# Engineering a nanobody against a Flavobacteriaceae sigma-54 modulation protein

Target, sigma-54 modulation protein: MIIEKNMKTNIQFVQMPTSETMKIYVQERLDKLFKKYDWIIRADVFFKKENDPKGKGKICDVELSLPGPKIYATSNAEKFEMAFKETLNDLEKQLKKRKQEMKPYI

Starting nanobody, numbered sequentially along the chain: EVQLVESGGGLVQAGGSLRLSCAASGFTFSDSFMGWYRQAPGKQRVVVASISDSGYTAYANSVKGRFTISRDNAKNTVYLQMNSLKPEDTAVYYCARLNIEDDYEPLSWGQGTQVTVSS

The predicted pose of the binder on its target:
Amino acid sequence: MIIEKNMKTNIQFVQMPTSETMKIYVQERLDKLFKKYDWIIRADVFFKKENDPKGKGKICDVELSLPGPKIYATSNAEKFEMAFKETLNDLEKQLKKRKQEMKPYI
Amino acid sequence: EVQLVESGGGLVQAGGSLRLSCAASGFTFSDSFMGWYRQAPGKQRVVVASISDSGYTAYANSVKGRFTISRDNAKNTVYLQMNSLKPEDTAVYYCARLNIEDDYEPLSWGQGTQVTVSS
């Protein structure tokens, strides 16, 4: 299975085993984002674990490279799926704002 | 209660075909990653095929081009079409609800269905 947008996406699992299922999950959601905001240059995704007595500690950091300044979001949740969804939602809010700023007379 | 019920297994001659079905209940099927695993006698249970909630598929190298995983969200059912069967495909086949947090521990398993391929 070859996805050209794999060259736009870097997924790292920091000090933890890699997950092929999570890579697929992330790539599918990022592909939808790339289609909606086709000016995104690349995405760098980081999954991290921290000890958390409250049951959180699953962290997802995402940096999007754009024309102009990069944008970044991070979330800490009970599951990596939740952290990624929260992070992506935060990024899309920032993308909407950047898209409005990019609509000058061109 | 989560339930996964496999059907469609049986005895088939080499070169033949079978279609496995897995009826799912007790969870939101359309949001779930699903897979088929198999376990040959004396071997570990291994992934054969997976399908994401949006329809992305992945296959073990040993079955690429011969097996096709598909899903029907209206029927809460996942399928495995197995063509060009070989004696090496003989195993118990398990439907699974995949755990995106851990590739090695699915969230749920079916009871399995036996597939036997004779030469």

All structures and binding effects described here were computed, not measured.

1. The first step swapped binder glutamate 101 to aspartate, in CDR3. The starting design could not be placed reliably on the target, so the glutamate's contacts were unknown. The predicted interface was better, and the swap was kept. Asp101 lay against target Lys79 and Phe80 and hydrogen-bonded to the backbone of Phe80 and Glu81. The shorter side chain probably positioned its carboxylate well enough to offset the like charge of Glu81.

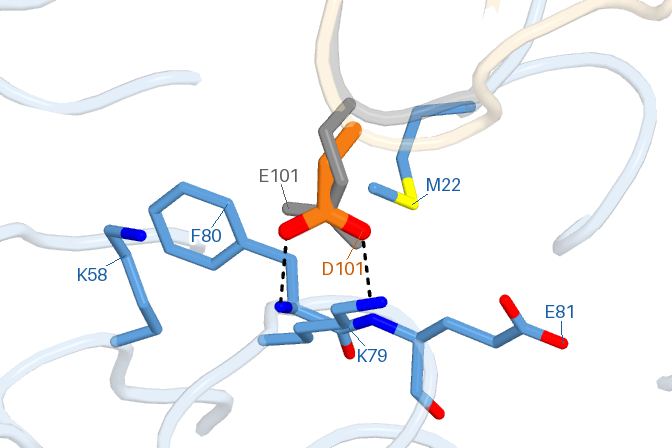
Glutamate 101 to aspartate, with the old side chain gray, the new one orange and target residues, including Lys79, Phe80 and Glu81, blue. Each close-up shows one of several predicted models, with close polar atoms joined by dashes; the text counts only contacts that most of the models share.

2. Tyrosine 56 to phenylalanine altered a CDR2 residue resting on target Ile24. After this swap, the nanobody was expected to bind about as before, and tyrosine stayed. Phe56 touched target Met1 and Ile24, suggesting that the hydroxyl had contributed little.

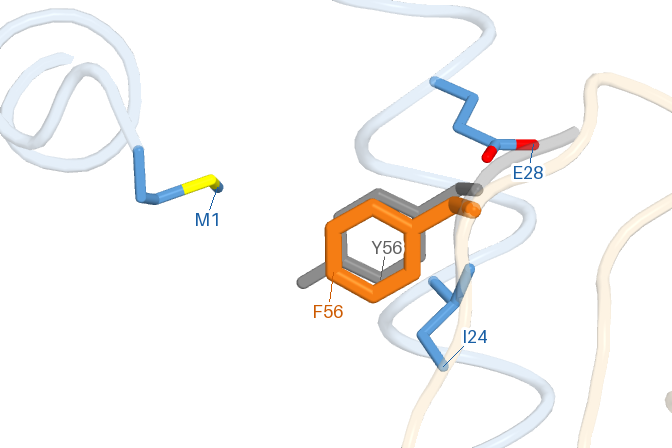
Tyrosine 56 to phenylalanine, near target Met1, Ile24 and Glu28.

3. Alanine 58 to lysine lengthened a CDR2 residue that had no consistent target contact. The swap strengthened predicted binding and was carried forward. Lys58 formed a salt bridge with target Glu20, a likely source of the gain.

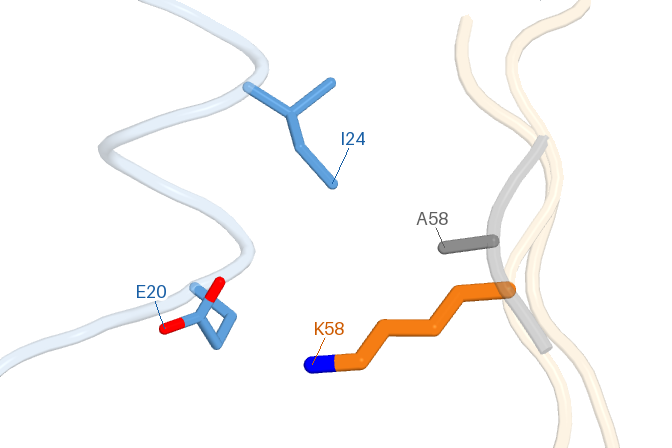
Alanine 58 to lysine, beside target Glu20 and Ile24.

4. Phenylalanine 33 to tyrosine added a hydroxyl to a CDR1 ring lying against target Thr21, Ile24 and Tyr25. The variant was predicted to associate less readily than the best design so far and was dropped. Tyr33 kept Tyr25 and hydrogen-bonded to target Glu28 and Arg29, but left Thr21 and Ile24. The polar bonds apparently did not repay the ring's lost packing.

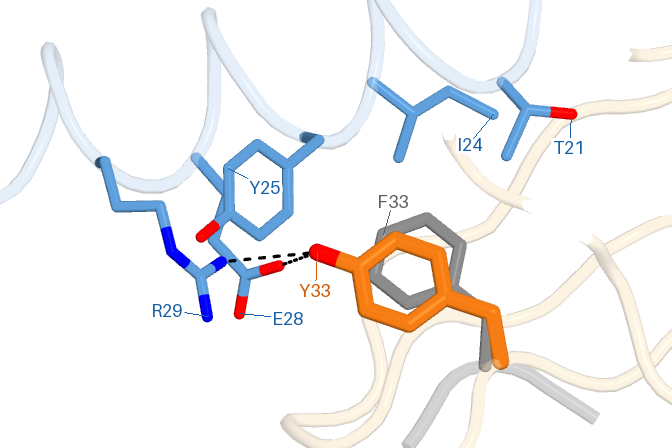
Phenylalanine 33 to tyrosine, with target Thr21, Ile24, Tyr25, Glu28 and Arg29.

5. This step combined serine 50 to isoleucine, tyrosine 56 to serine and lysine 58 to tyrosine, all in CDR2. Ser50 had no lasting contact, Tyr56 touched target Ile2 and Ile24, and Lys58 paired with target Glu20. Modelled binding improved, and all three were kept. On the target helix, Ile50 covered Glu20, Thr21 and Ile24, Ser56 hydrogen-bonded to Glu28, and Tyr58 leaned on Glu20. Together these seemingly outweighed the loss of salt bridges from Lys58 and from binder Asp53 to target Arg29.

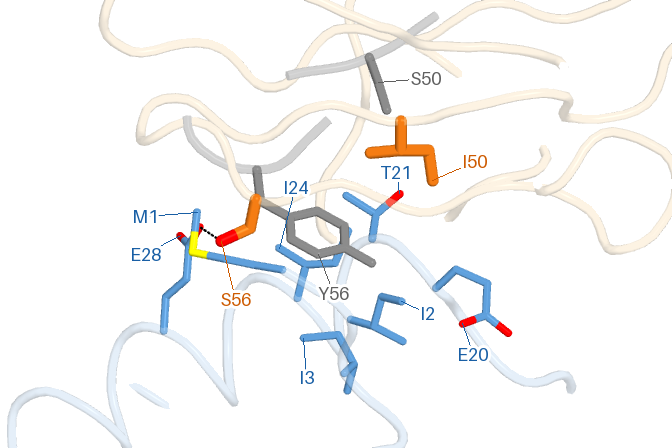
Tyrosine 56 to serine and serine 50 to isoleucine, near target Glu20, Thr21, Ile24 and Glu28.

6. Isoleucine 50 to serine was combined with isoleucine 100 to proline and aspartate 101 to glutamate. Ile50 and Asp101 made the contacts already described, while Ile100, in CDR3, touched target Thr21, Met22, Tyr25 and Glu81. The prediction was a large loss in affinity, and the set was discarded. No reliable complex emerged. Lost nonpolar surface, a constrained backbone or a longer acid could each have contributed.

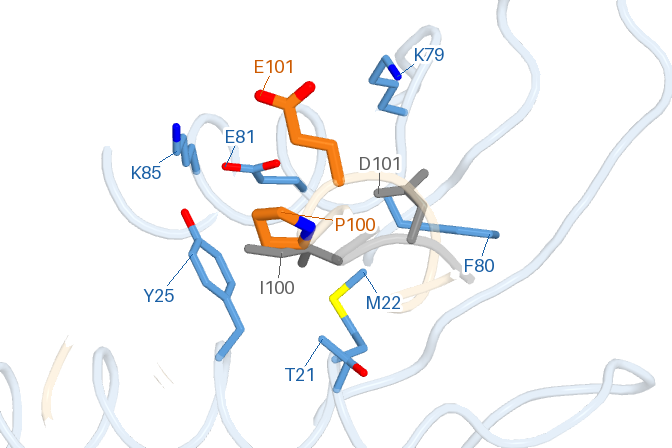
Aspartate 101 to glutamate and isoleucine 100 to proline, laid onto the earlier pose near target Met22, Tyr25, Phe80 and Glu81.

7. Next came serine 52 to phenylalanine, serine 54 to alanine and threonine 57 to lysine, in CDR2. Both serines hydrogen-bonded to target Glu28, whereas Thr57 only grazed target Met1 and Ile24. The computed interface was far worse, and none was kept. The variant's placement was uncertain. Removing hydroxyls from around Glu28 was a plausible cause, though the swaps were not separated.

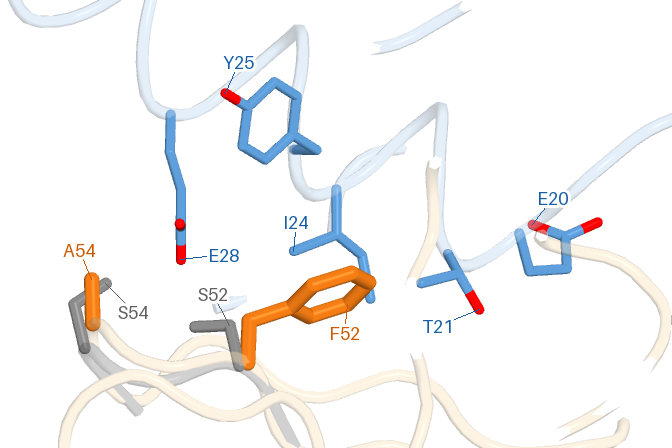
Serine 52 to phenylalanine and serine 54 to alanine, laid onto the earlier pose near target Ile24, Tyr25 and Glu28.

8. Aspartate 103 to histidine replaced a CDR3 residue hydrogen-bonded to target Ser19 and Thr21 and to the backbone of Glu20 and Thr21. Afterwards the nanobody was expected to bind more loosely, so aspartate stayed. His103 instead met target Phe13 and Pro17, while binder Asp101 lost its bond to the target's Phe80 backbone. The ring may have drawn the loop out of position.

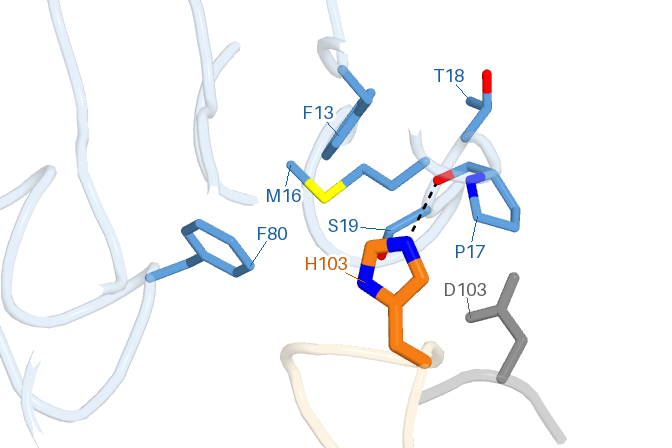
Aspartate 103 to histidine, with the old binder laid onto the new pose near target Phe13, Pro17 and Ser19.

9. This step joined isoleucine 50 to leucine, tyrosine 58 to leucine and aspartate 101 to isoleucine. Ile50 and Tyr58 rested on the target helix around Glu20, and Asp101 held the target backbone at Phe80 and Glu81. The swaps greatly weakened predicted binding and were dropped. No dependable pose remained. Isoleucine cannot make aspartate's side-chain hydrogen bonds, but either leucine might also have mattered.

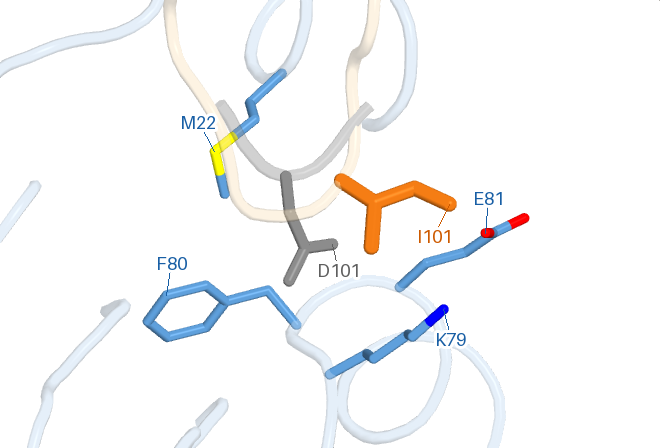
Aspartate 101 to isoleucine, beside target Met22, Lys79, Phe80 and Glu81.

10. Aspartate 103 to asparagine removed the charge from the residue bonded to target Ser19, Glu20 and Thr21. The variant was predicted to associate more readily and became the best design so far. Asn103 bonded to the Glu20 backbone and stayed against Thr21. New hydrogen bonds joined the backbone of binder Asn99 and Ile100 to target Thr21, and that of Ile100 to the target's Met22 backbone. A neutral amide probably let the loop settle better beside acidic Glu20.

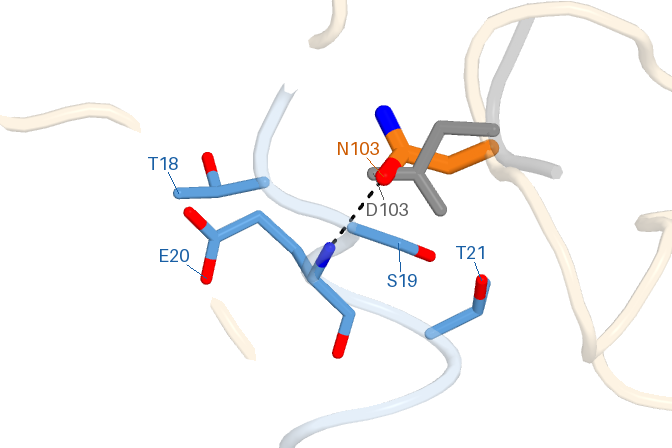
Aspartate 103 to asparagine, near target Ser19, Glu20 and Thr21.

11. Tyrosine 58 to phenylalanine took the hydroxyl off the ring touching target Glu20. Modelled binding held roughly level, and tyrosine was retained. Phe58 made the same contact, so the ring appeared to be the useful part.

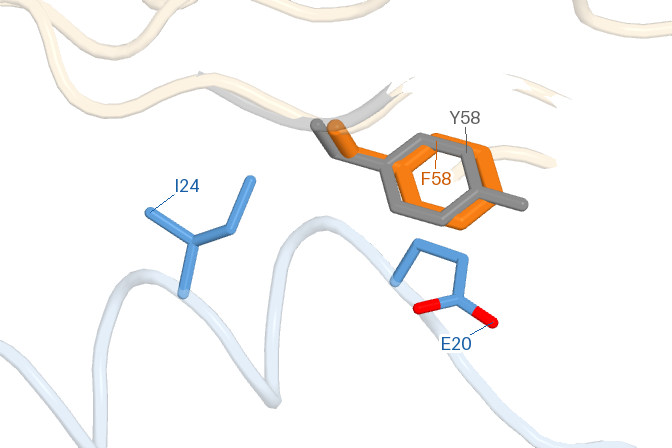
Tyrosine 58 to phenylalanine, beside target Glu20 and Ile24.

12. Serine 56 to tryptophan accompanied leucine 98 to phenylalanine and asparagine 103 to aspartate. Ser56 bonded to target Glu28, Leu98 in CDR3 touched target Thr21, and Asn103 engaged target Glu20 and Thr21. The calculation pointed to a large drop in affinity, and the set was rejected. Both rings kept their predecessors' packing partners, but position 56 lost its hydrogen bond, and the backbone bonds gained in step 10 vanished. Restoring aspartate may explain part of this.

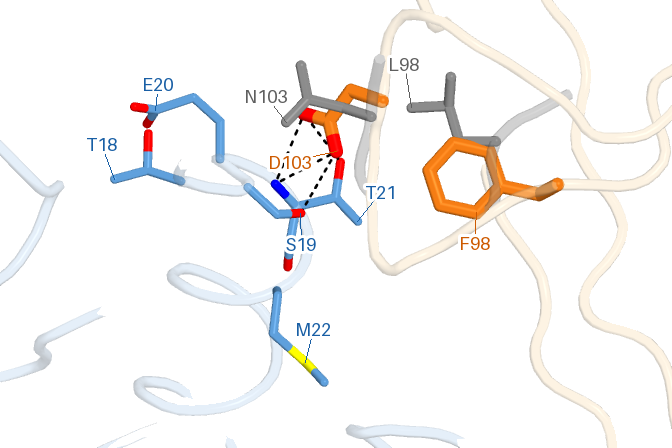
Asparagine 103 to aspartate and leucine 98 to phenylalanine, near target Ser19, Glu20, Thr21 and Met22.

13. Isoleucine 100 to phenylalanine enlarged a side chain touching target Tyr25 and Glu81, on a backbone bonded to target Thr21 and Met22. The predicted interface was far poorer, and isoleucine stayed. The variant could not be placed with confidence, perhaps because the ring would not fit while the backbone stayed so near the target.

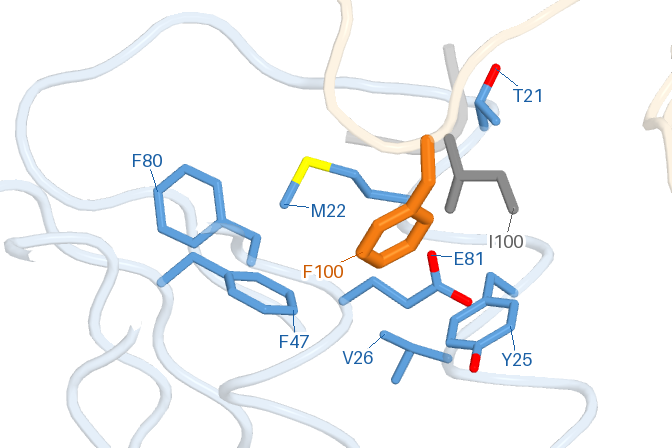
Isoleucine 100 to phenylalanine, among target Thr21, Met22, Tyr25 and Glu81.

14. Isoleucine 50 to serine, now alone, shrank the residue covering target Glu20, Thr21 and Ile24. After the swap, the nanobody was expected to bind far more loosely, so isoleucine remained. Ser50 found no stable partner, and binder Tyr58 and Leu98 also lost their packing. Isoleucine's nonpolar bulk probably helped seat the surrounding interface.

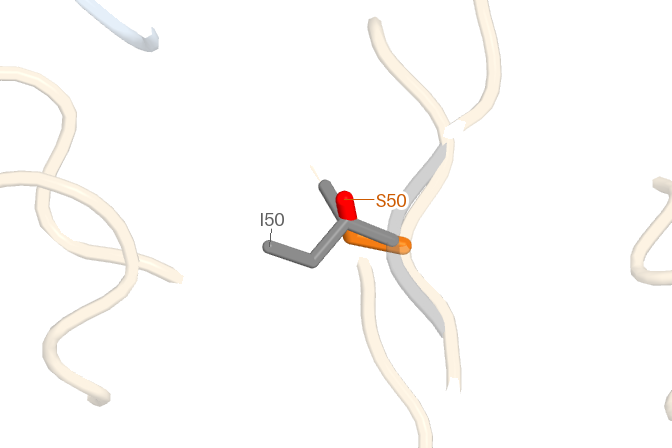
Isoleucine 50 to serine, with the old binder laid onto the new pose and no target residue near enough to draw.

15. Asparagine 103 to tryptophan put a large ring where the amide met target Glu20 and Thr21. This sharply weakened computed binding and was not kept. Trp103 reached target Phe13, Met16, Ser19, Met22 and Phe80, but target Thr21 lost its packing with binder Ile50 and its bonds to Asn99 and Ile100. The added contact apparently came at the cost of the fit around Thr21.

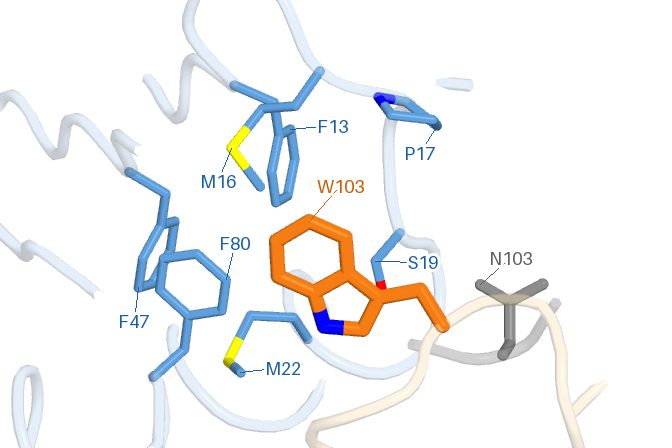
Asparagine 103 to tryptophan, among target Phe13, Met16, Ser19, Met22 and Phe80.

16. Aspartate 101 to glutamate lengthened the acid bonded to the backbone of target Phe80 and Glu81. The variant was predicted to associate far less readily and was discarded. Like the starting design, it had no trustworthy pose. Since the charge was unchanged, the extra methylene probably misplaced the carboxylate.

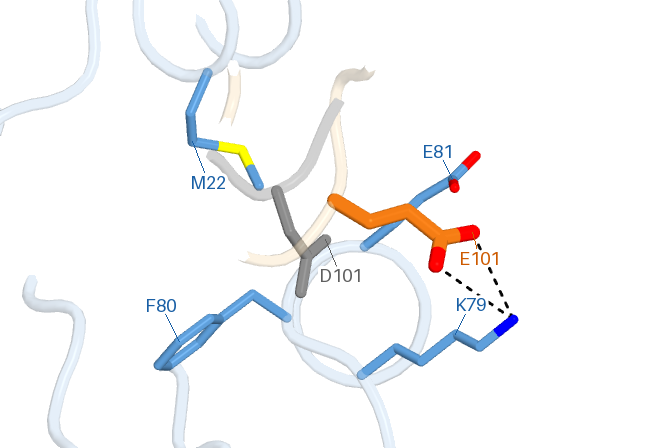
Aspartate 101 to glutamate, near target Lys79, Phe80 and Glu81.

17. Phenylalanine 33 to arginine replaced the ring lying on target Thr21, Ile24 and Tyr25. Modelled binding worsened greatly, and phenylalanine stayed. No clear binding arrangement emerged. A flexible, charged side chain presumably suited this largely nonpolar patch poorly.

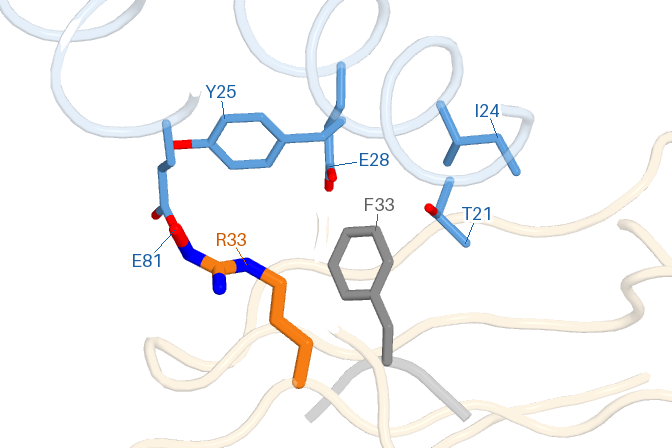
Phenylalanine 33 to arginine, beside target Thr21, Ile24, Tyr25 and Glu28.

18. Tyrosine 58 to histidine changed the ring resting on target Glu20. The predicted result was a large loss in affinity, and the swap was dropped. His58 touched target Met1 and Ile24 instead, and binder Ile50 lost contact with target Thr21. The smaller, more polar ring seemed a poor substitute, although these shifts did not fully explain the size of the loss.

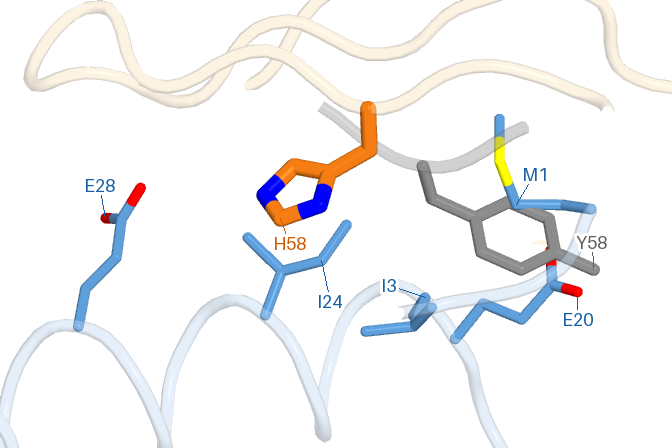
Tyrosine 58 to histidine, near target Met1, Glu20 and Ile24.

19. Aspartate 101 to glutamine put a longer, neutral side chain where the acid met target Lys79, Phe80 and Glu81. The computed interface was far worse, and aspartate was retained. New contacts could not be assigned reliably. Any relief of repulsion from Glu81 apparently counted for less than the short carboxylate's hydrogen bonds.

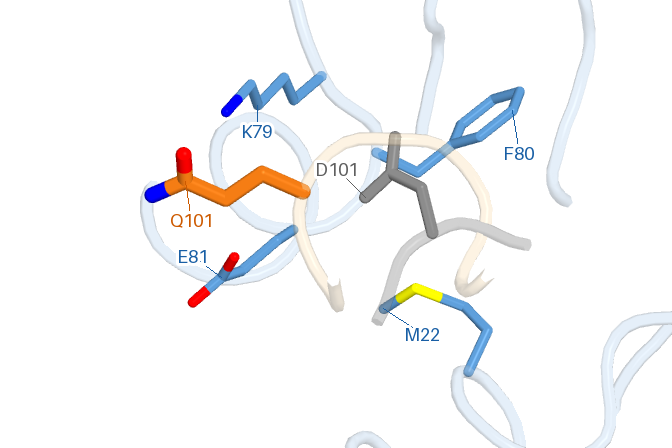
Aspartate 101 to glutamine, laid onto the earlier pose near target Lys79, Phe80 and Glu81.

The best design overall came from step 10: EVQLVESGGGLVQAGGSLRLSCAASGFTFSDSFMGWYRQAPGKQRVVVAIISDSGSTYYANSVKGRFTISRDNAKNTVYLQMNSLKPEDTAVYYCARLNIDDNYEPLSWGQGTQVTVSS

It differed from the start by Ile50, Ser56, Tyr58, Asp101 and Asn103. Its predicted binding was far better, and its interface was modelled with moderate confidence.

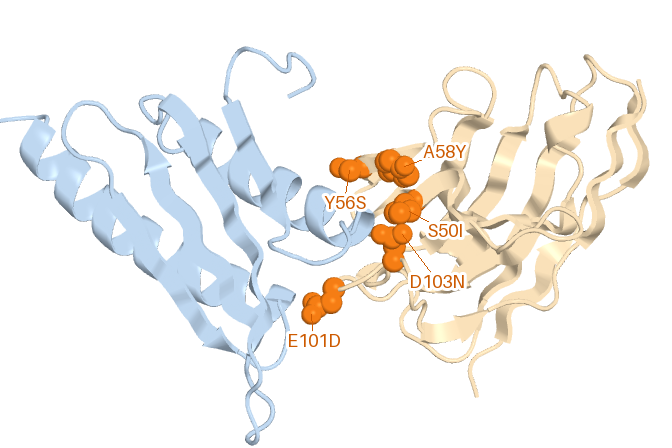
The final complex, with the target pale blue, the binder pale orange and side chains that differ from the start as orange spheres.

Against this target, the predictions favor nonpolar packing along the helix that runs through Glu20, Thr21, Ile24 and Tyr25. On the binder, this means phenylalanine at 33, isoleucine at 50 and either tyrosine or phenylalanine at 58, with Leu98 alongside. Binder serines 52, 54 and 56 offer hydroxyls to target Glu28, although their individual contributions were not isolated.

In CDR3, the predictions favor compact residues that let the backbone approach target Thr21 and Met22: isoleucine at 100, aspartate at 101 to bond with the backbone of target Phe80 and Glu81, and neutral asparagine at 103. They argue against bulky rings at 100 or 103, longer side chains at 101, and more polar replacements at 33 or 50, as well as histidine at 58. New contacts were a poor trade when they displaced those around target Thr21.